# Mutating a minibinder against DNA polymerase III subunit delta

The target is DNA polymerase III subunit delta from Aminobacterium.

Target sequence: MPALPTFITSSLMWLELKKALEKDSFPQSLSLMAPKQYQNDIVLAVARYILCENKNACGECLSCRSWHEELHPDLIQLGSLEKAPGIEECREGVMELSLSPVVSSRRLIVIYSAHALSLPAANSLLKIVEEPPERGAIIFMREAENFLPTLKSRCWNLSVVEEESVKQEKIPTSENEWKKWFERTSSMSAEEMDKQLLSWEAWAFEAKEFTLASHIDKLRLISESRKLSAGMMIDLILLALKEGFSFEYVFDNLW

Starting binder sequence: NIYEDPFRSFIREIRSSIIAVKEDGSEETLEEAIEAVEESYSEAYDRFEEIAEDNGDDEDIEFFLEIAKFLLDYAIPLLKELKQ

Computed backbone of the complex, before any changes:
Amino acid sequence: MPALPTFITSSLMWLELKKALEKDSFPQSLSLMAPKQYQNDIVLAVARYILCENKNACGECLSCRSWHEELHPDLIQLGSLEKAPGIEECREGVMELSLSPVVSSRRLIVIYSAHALSLPAANSLLKIVEEPPERGAIIFMREAENFLPTLKSRCWNLSVVEEESVKQEKIPTSENEWKKWFERTSSMSAEEMDKQLLSWEAWAFEAKEFTLASHIDKLRLISESRKLSAGMMIDLILLALKEGFSFEYVFDNLW
Amino acid sequence: NIYEDPFRSFIREIRSSIIAVKEDGSEETLEEAIEAVEESYSEAYDRFEEIAEDNGDDEDIEFFLEIAKFLLDYAIPLLKELKQ
């Protein structure tokens, strides 16, 4: 199972959701707003909890052993990350959710792209959202605030917003790599310099180079102050990162 | 940036001194590198004050003095460590 990013696993959405799942106090009708690229992983993580006989994604019960890749006999998925289900697909999903579970104590229906449901499709879901089957659970996945108010009012609504994605980039380590970096700097804005430092910091943190990450963080704060020109920042970066300028000995109080 | 020239000169002097000590770790080279960095700091300090005064007692001078002091305080121990 792919790991979820830290901004999700540390979010209020995730913490509240896990708390409710572990206590089996999970509302039967749920709406999750999250960035599109993570929604499938969120759904799979949540479904493993909901469909587990022990409610903890144990991996050992009959239900947990019934997963085949991303498919489960008691998981019903409507629509896709790109397209909301139409009214007929919604009606079929409602009928399937009303059937007894196959290998789990529950059945789960997930409706992707719920922010884009047509009015007829959304209306076809009102009754089952209001009065779900005793063993049924419903999750609407959406990436936008657009959500039919009548459905929203009947759901537990949680959301997570992705902070700007930071691509990791390894710091240059050779004279040639530093020269190539330096040549790119002629076209960098202050904001692009900030992103460069963030990408190096993210790489250093993931590589467990924490002293280096701390040094880059301080350079980032200096850059964000906007008191230095690009040339001044370039010279400072070269001193601090290329020439091995370690901040360990004196670096308690830079602001 | 009105402080750019003295700031960059100081940083480049520190870089030069680091390179010199790495290439020749003699006590003479270390003493010369420390002296060069300290002299460059003093020159940058004086230039920062002149520039701020010439520009209406520009408030950013405090930021540049703090950065320069930090760089000086770090560079001297680093040079001594590199000699070993």

All structures and binding effects here are computed predictions, and confirming them would take experiments.

## F7L

F7L comes out far behind the starting design in the prediction. On the binder's first helix, Phe7 rests against target Leu228 and Met232, whereas leucine reaches only Met232. Binder Asn1 and Phe64 also lose touch with Met232, suggesting that the aromatic ring holds a hydrophobic cluster together.

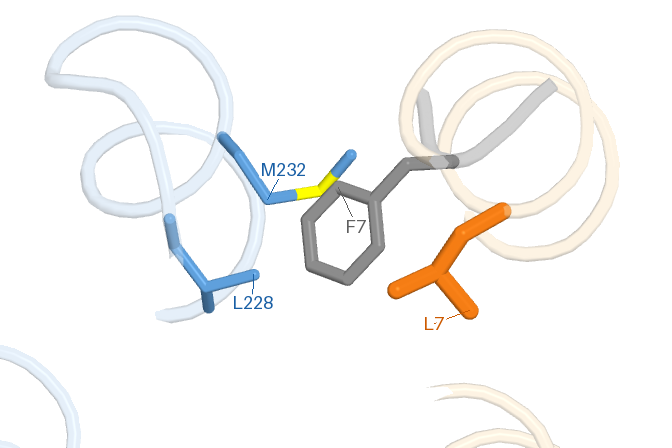
F7L, with the old side chain in gray, the new one in orange, and target Leu228 and Met232 in blue. In every panel, a dashed line is a polar contact in that particular model; only those that persist from model to model count as bonds in the text.

## I11V

I11V gives a predicted gain and becomes the current lead. Valine is one carbon smaller but keeps the contacts with target Asp235, Leu236 and Leu239. Binder Phe7 now reaches target Leu236, and binder Glu66 meets target Leu254, so the shorter side chain may let the helices settle closer.

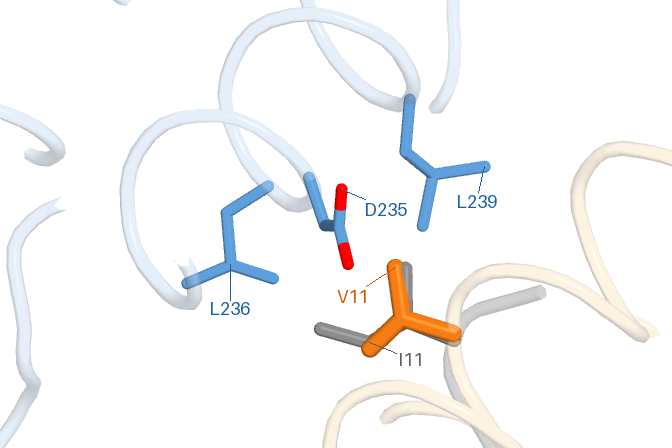
I11V beside target Asp235, Leu236 and Leu239.

## V11Y+F70L+Y74W

V11Y+F70L+Y74W brings a large predicted loss against the current lead. The binder shifts, and its Tyr11 trades target Leu236 and Leu239 for Trp255. On its third helix, positions 70 and 74 give up a patch that includes target Phe245, Val250 and Leu254. Crowding is plausible, but no single mutation can be blamed.

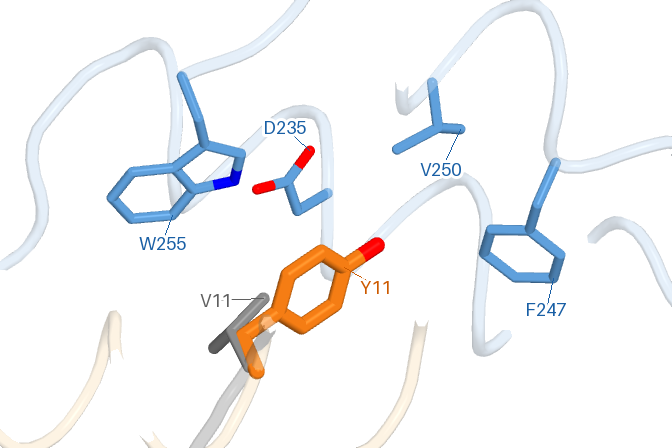
V11Y with target Asp235, Phe247, Val250 and Trp255, the old binder overlaid on the new pose.

## I67R

I67R leaves the prediction essentially unchanged and is not kept. Arginine's long stem preserves the packing against target Leu254, and the residue adds a hydrogen bond to that backbone and a contact with target Trp255. Lost contacts at binder Phe7 and Glu66 may offset these additions.

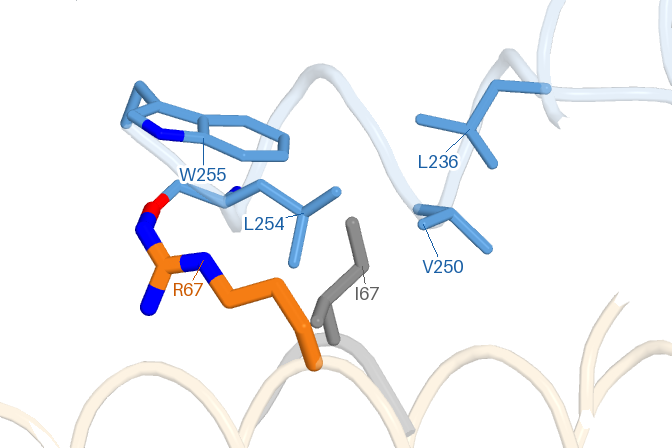
I67R among target Leu236, Val250, Leu254 and Trp255.

## E4R+D60F+E66Q

E4R+D60F+E66Q falls far behind in the prediction, with no reliable placement on the target. In the current lead, Glu4 hydrogen-bonds to target Ser229, Asp60 forms a salt bridge with target Lys227, and Glu66 touches target Leu254. Removing these acids may cost the binder polar contacts that orient it.

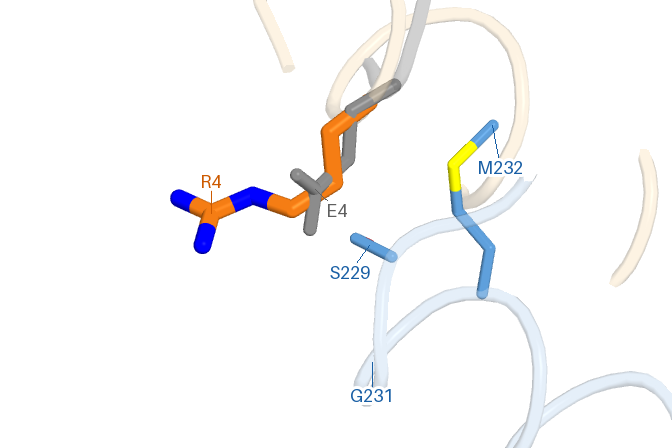
E4R near target Ser229, Gly231 and Met232.

## F7V

For F7V, the predicted loss is large. Binder Phe7 spans target Leu228, Met232 and Leu236, but valine retains only Met232, and binder Asn1 loses its hold too. Like leucine, valine seems unable to cover this hydrophobic surface.

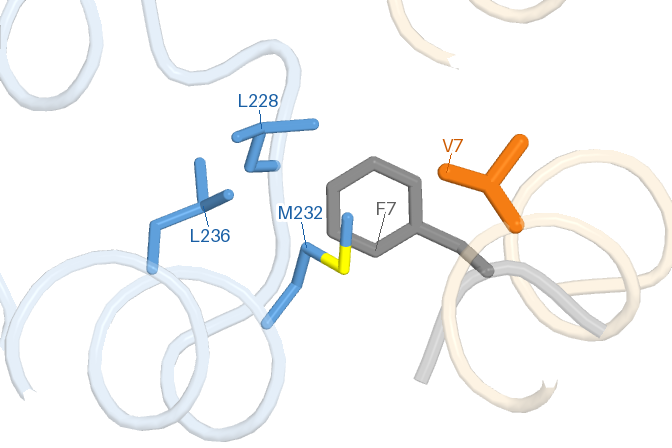
F7V beside target Leu228, Met232 and Leu236.

## K22R+F63D+L71Y

K22R+F63D+L71Y produces a large predicted loss. Binder Arg22 keeps lysine's bonds to target Glu243. Binder Asp63 gives up aromatic packing to pair with target Lys227, which loses its salt bridge to binder Asp60. Binder Tyr71 leaves target Phe245 and reaches Leu236, Leu239 and Val250, where its hydroxyl may be unwelcome, though the effects cannot be separated.

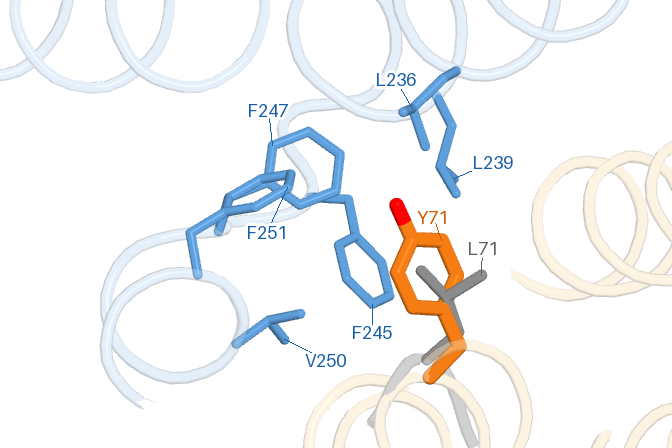
L71Y among target Leu236, Leu239, Phe245, Phe247, Val250 and Phe251.

## V11R+D60E+F64W

The prediction puts V11R+D60E+F64W far behind. The binder docks differently: its Arg11 pairs with target Asp217, its Glu60 with target Lys208, and its Trp64 lies against target Phe205. One possible cause is that a long, charged arginine cannot fit valine's largely hydrophobic site.

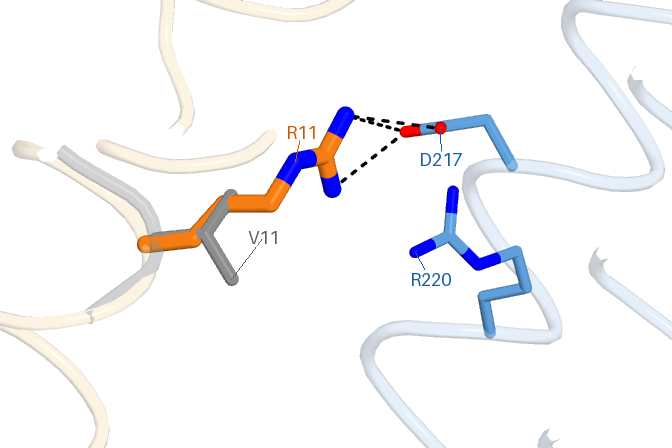
V11R with target Asp217 and Arg220, the old binder overlaid on the new pose.

## V11L

V11L is a predicted loss. Leucine still touches target Asp235 and Leu236 but misses Leu239, and binder Phe7 separates from target Leu236. With valine also ahead of isoleucine, the site appears to prefer a compact side chain.

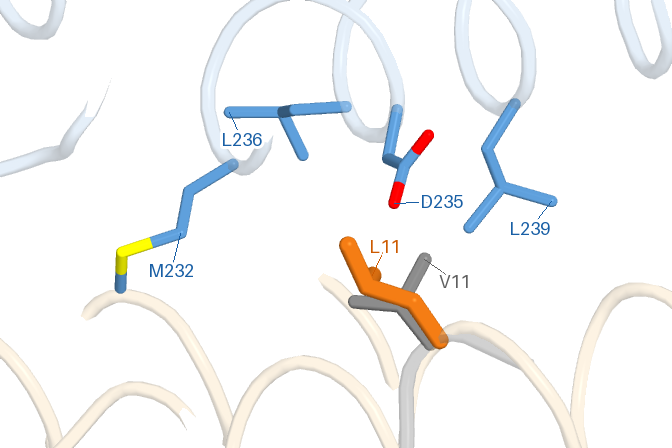
V11L with target Met232, Asp235, Leu236 and Leu239, the old binder overlaid on the new pose.

## E4T+F7Y+R12M

E4T+F7Y+R12M trails far behind in the prediction. In a shifted pose, binder Thr4 lacks the hydrogen bond to target Ser229, and binder Met12 cannot replace the salt bridge to target Asp235. Binder Tyr7 bonds to the backbone of target Met232 but leaves Leu228 and Leu236. Any of these changes could contribute.

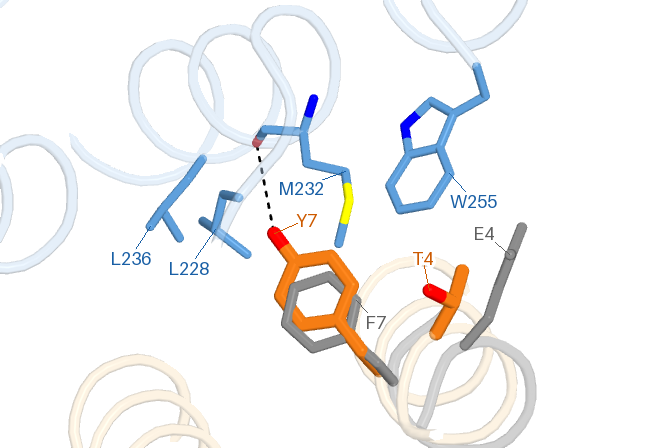
F7Y+E4T with target Leu228, Met232, Leu236 and Trp255, the old binder overlaid on the new pose.

## E4I

E4I alone causes a large predicted loss and leaves the binder's position uncertain. Its Glu4 lies against target Met232 and hydrogen-bonds to target Ser229. Isoleucine's side chain cannot make that bond, which probably helps anchor the start of the first helix.

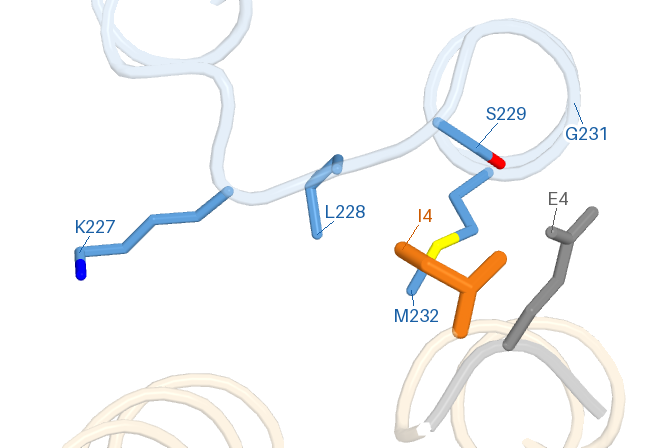
E4I overlaid on the earlier pose, near target Lys227, Leu228, Ser229, Gly231 and Met232.

## I14V+I67V+L78A

I14V+I67V+L78A comes out about level in the prediction, so the current lead stays. Binder Val14 loses target Phe245 and binder Val67 loses target Leu254, while binder Ala78 still touches Phe245. New packing by binder Arg15 and Ile18 may compensate for the trimmed side chains.

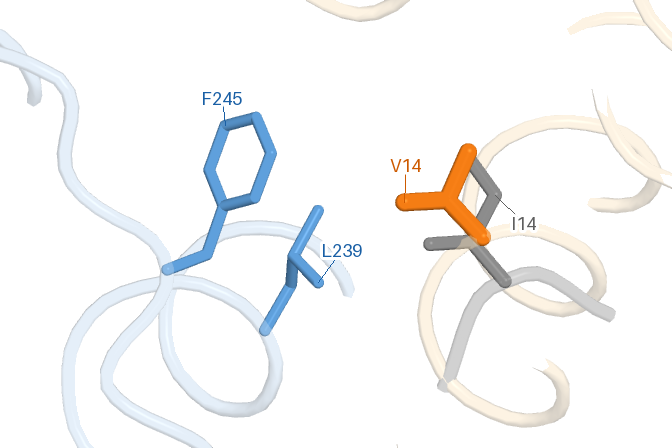
I14V beside target Leu239 and Phe245.

## R8H

With R8H comes a large predicted loss. Binder Arg8 both hydrogen-bonds to the backbone of target Gly231 and forms a salt bridge with target Asp235. Histidine, shorter and mostly neutral, replaces these with a hydrogen bond to Asp235, and packing thins farther along the helix. Both reach and charge seem to matter.

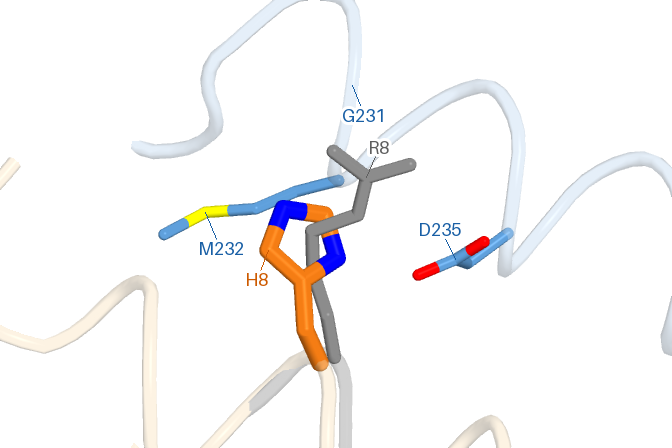
R8H beside target Gly231, Met232 and Asp235.

## F63E+E66I+Y74I

F63E+E66I+Y74I makes no clear predicted difference and is set aside. Binder Glu63 forms a salt bridge with target Lys227 and a hydrogen bond with target Trp255, while binder Ile66 stays on target Leu254. Binder Ile74 keeps target Phe245 but loses Tyr249 and Val250, so gains and losses may cancel.

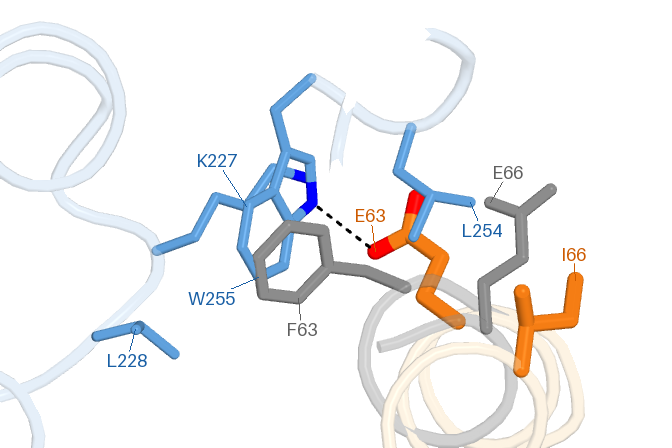
F63E+E66I near target Lys227, Leu228, Leu254 and Trp255.

## L78Y

L78Y comes out ahead in the prediction and joins I11V in the current lead. Late in the binder's third helix, leucine touches only target Phe245. Tyrosine keeps that contact, lies against target Gly244 and hydrogen-bonds to the backbone of target Glu243 and Gly244. A ring tipped with a hydroxyl seems well suited to a loop offering both an aromatic side chain and accessible backbone.

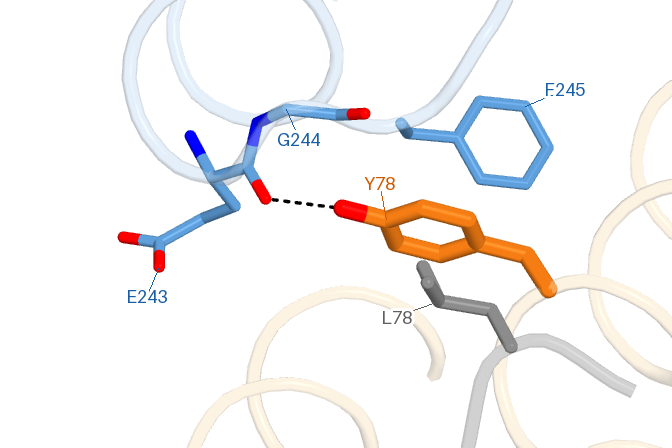
L78Y beside target Glu243, Gly244 and Phe245.

## I18E

I18E results in a large predicted loss. Binder Ile18 touches target Phe245, whereas glutamate finds no lasting partner and the binder adopts another pose. A negative charge is probably costly beside that hydrophobic ring.

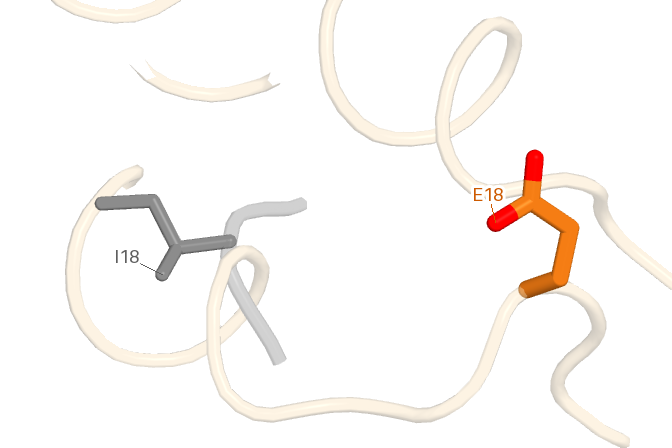
I18E, with the old binder overlaid on the new pose.

## E66A+I67F+K83A

E66A+I67F+K83A delivers a predicted gain, and all three mutations are kept. Where binder Ile67 only grazes target Ile222 and Leu236, phenylalanine nestles against both, along with Phe247, Val250 and Leu254. Binder Ala66 rests on target Leu254, and binder position 83 has no stable contact before or after. Filling the hydrophobic pocket is the likeliest explanation, although no variant isolates I67F.

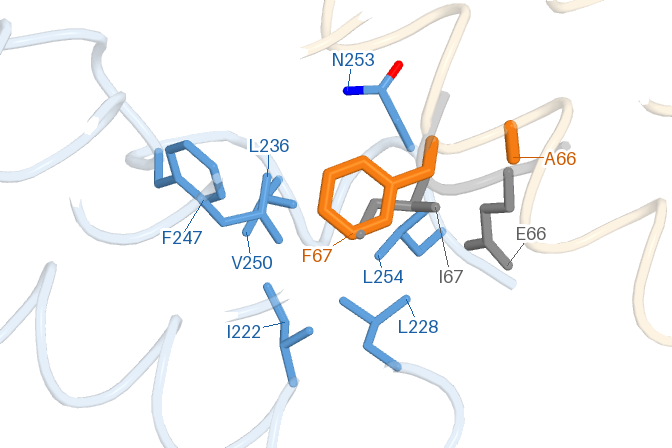
I67F+E66A with target residues including Ile222, Leu236, Phe247, Val250 and Leu254.

## I11V+E66A+I67F+L78Y+K83A

The best design overall carries these five mutations and comes out far ahead of the start in the prediction, with a confidently modelled interface.

Final binder sequence: NIYEDPFRSFVREIRSSIIAVKEDGSEETLEEAIEAVEESYSEAYDRFEEIAEDNGDDEDIEFFLAFAKFLLDYAIPYLKELAQ

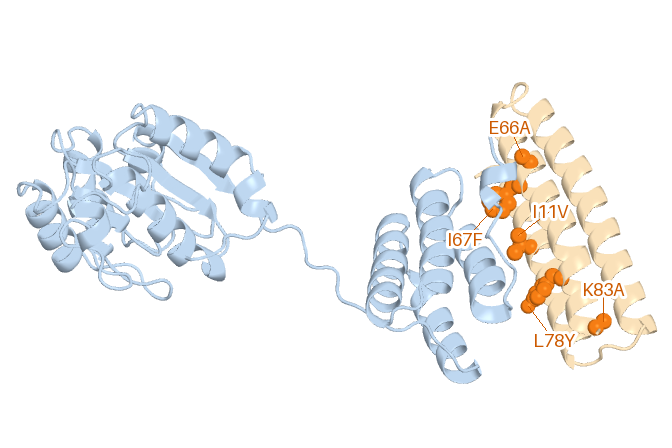
The final complex, with the target in pale blue, the binder in pale orange and the mutated side chains as orange spheres.

## What this target wants from a binder

On the binder's first helix, the predictions favor Glu4 bonding to target Ser229, an aromatic Phe7 over target Met232 and Leu236, and a long, positive Arg8 paired with target Asp235. Position 11 does best with compact valine, and position 18 prefers hydrophobic isoleucine to an acid.

On the third helix, they favor Tyr78, which combines packing against target Phe245 with backbone hydrogen bonding. They also favor Phe67 in the pocket around target Leu236 and Phe247, at least alongside binder Ala66 and Ala83. This helix appears more tolerant, since some changes at positions 63, 66, 67 and 74 leave the prediction level.

The predictions argue against shrinking binder Phe7, enlarging Val11, making position 4 hydrophobic, swapping Arg8 for histidine or placing a negative charge at position 18.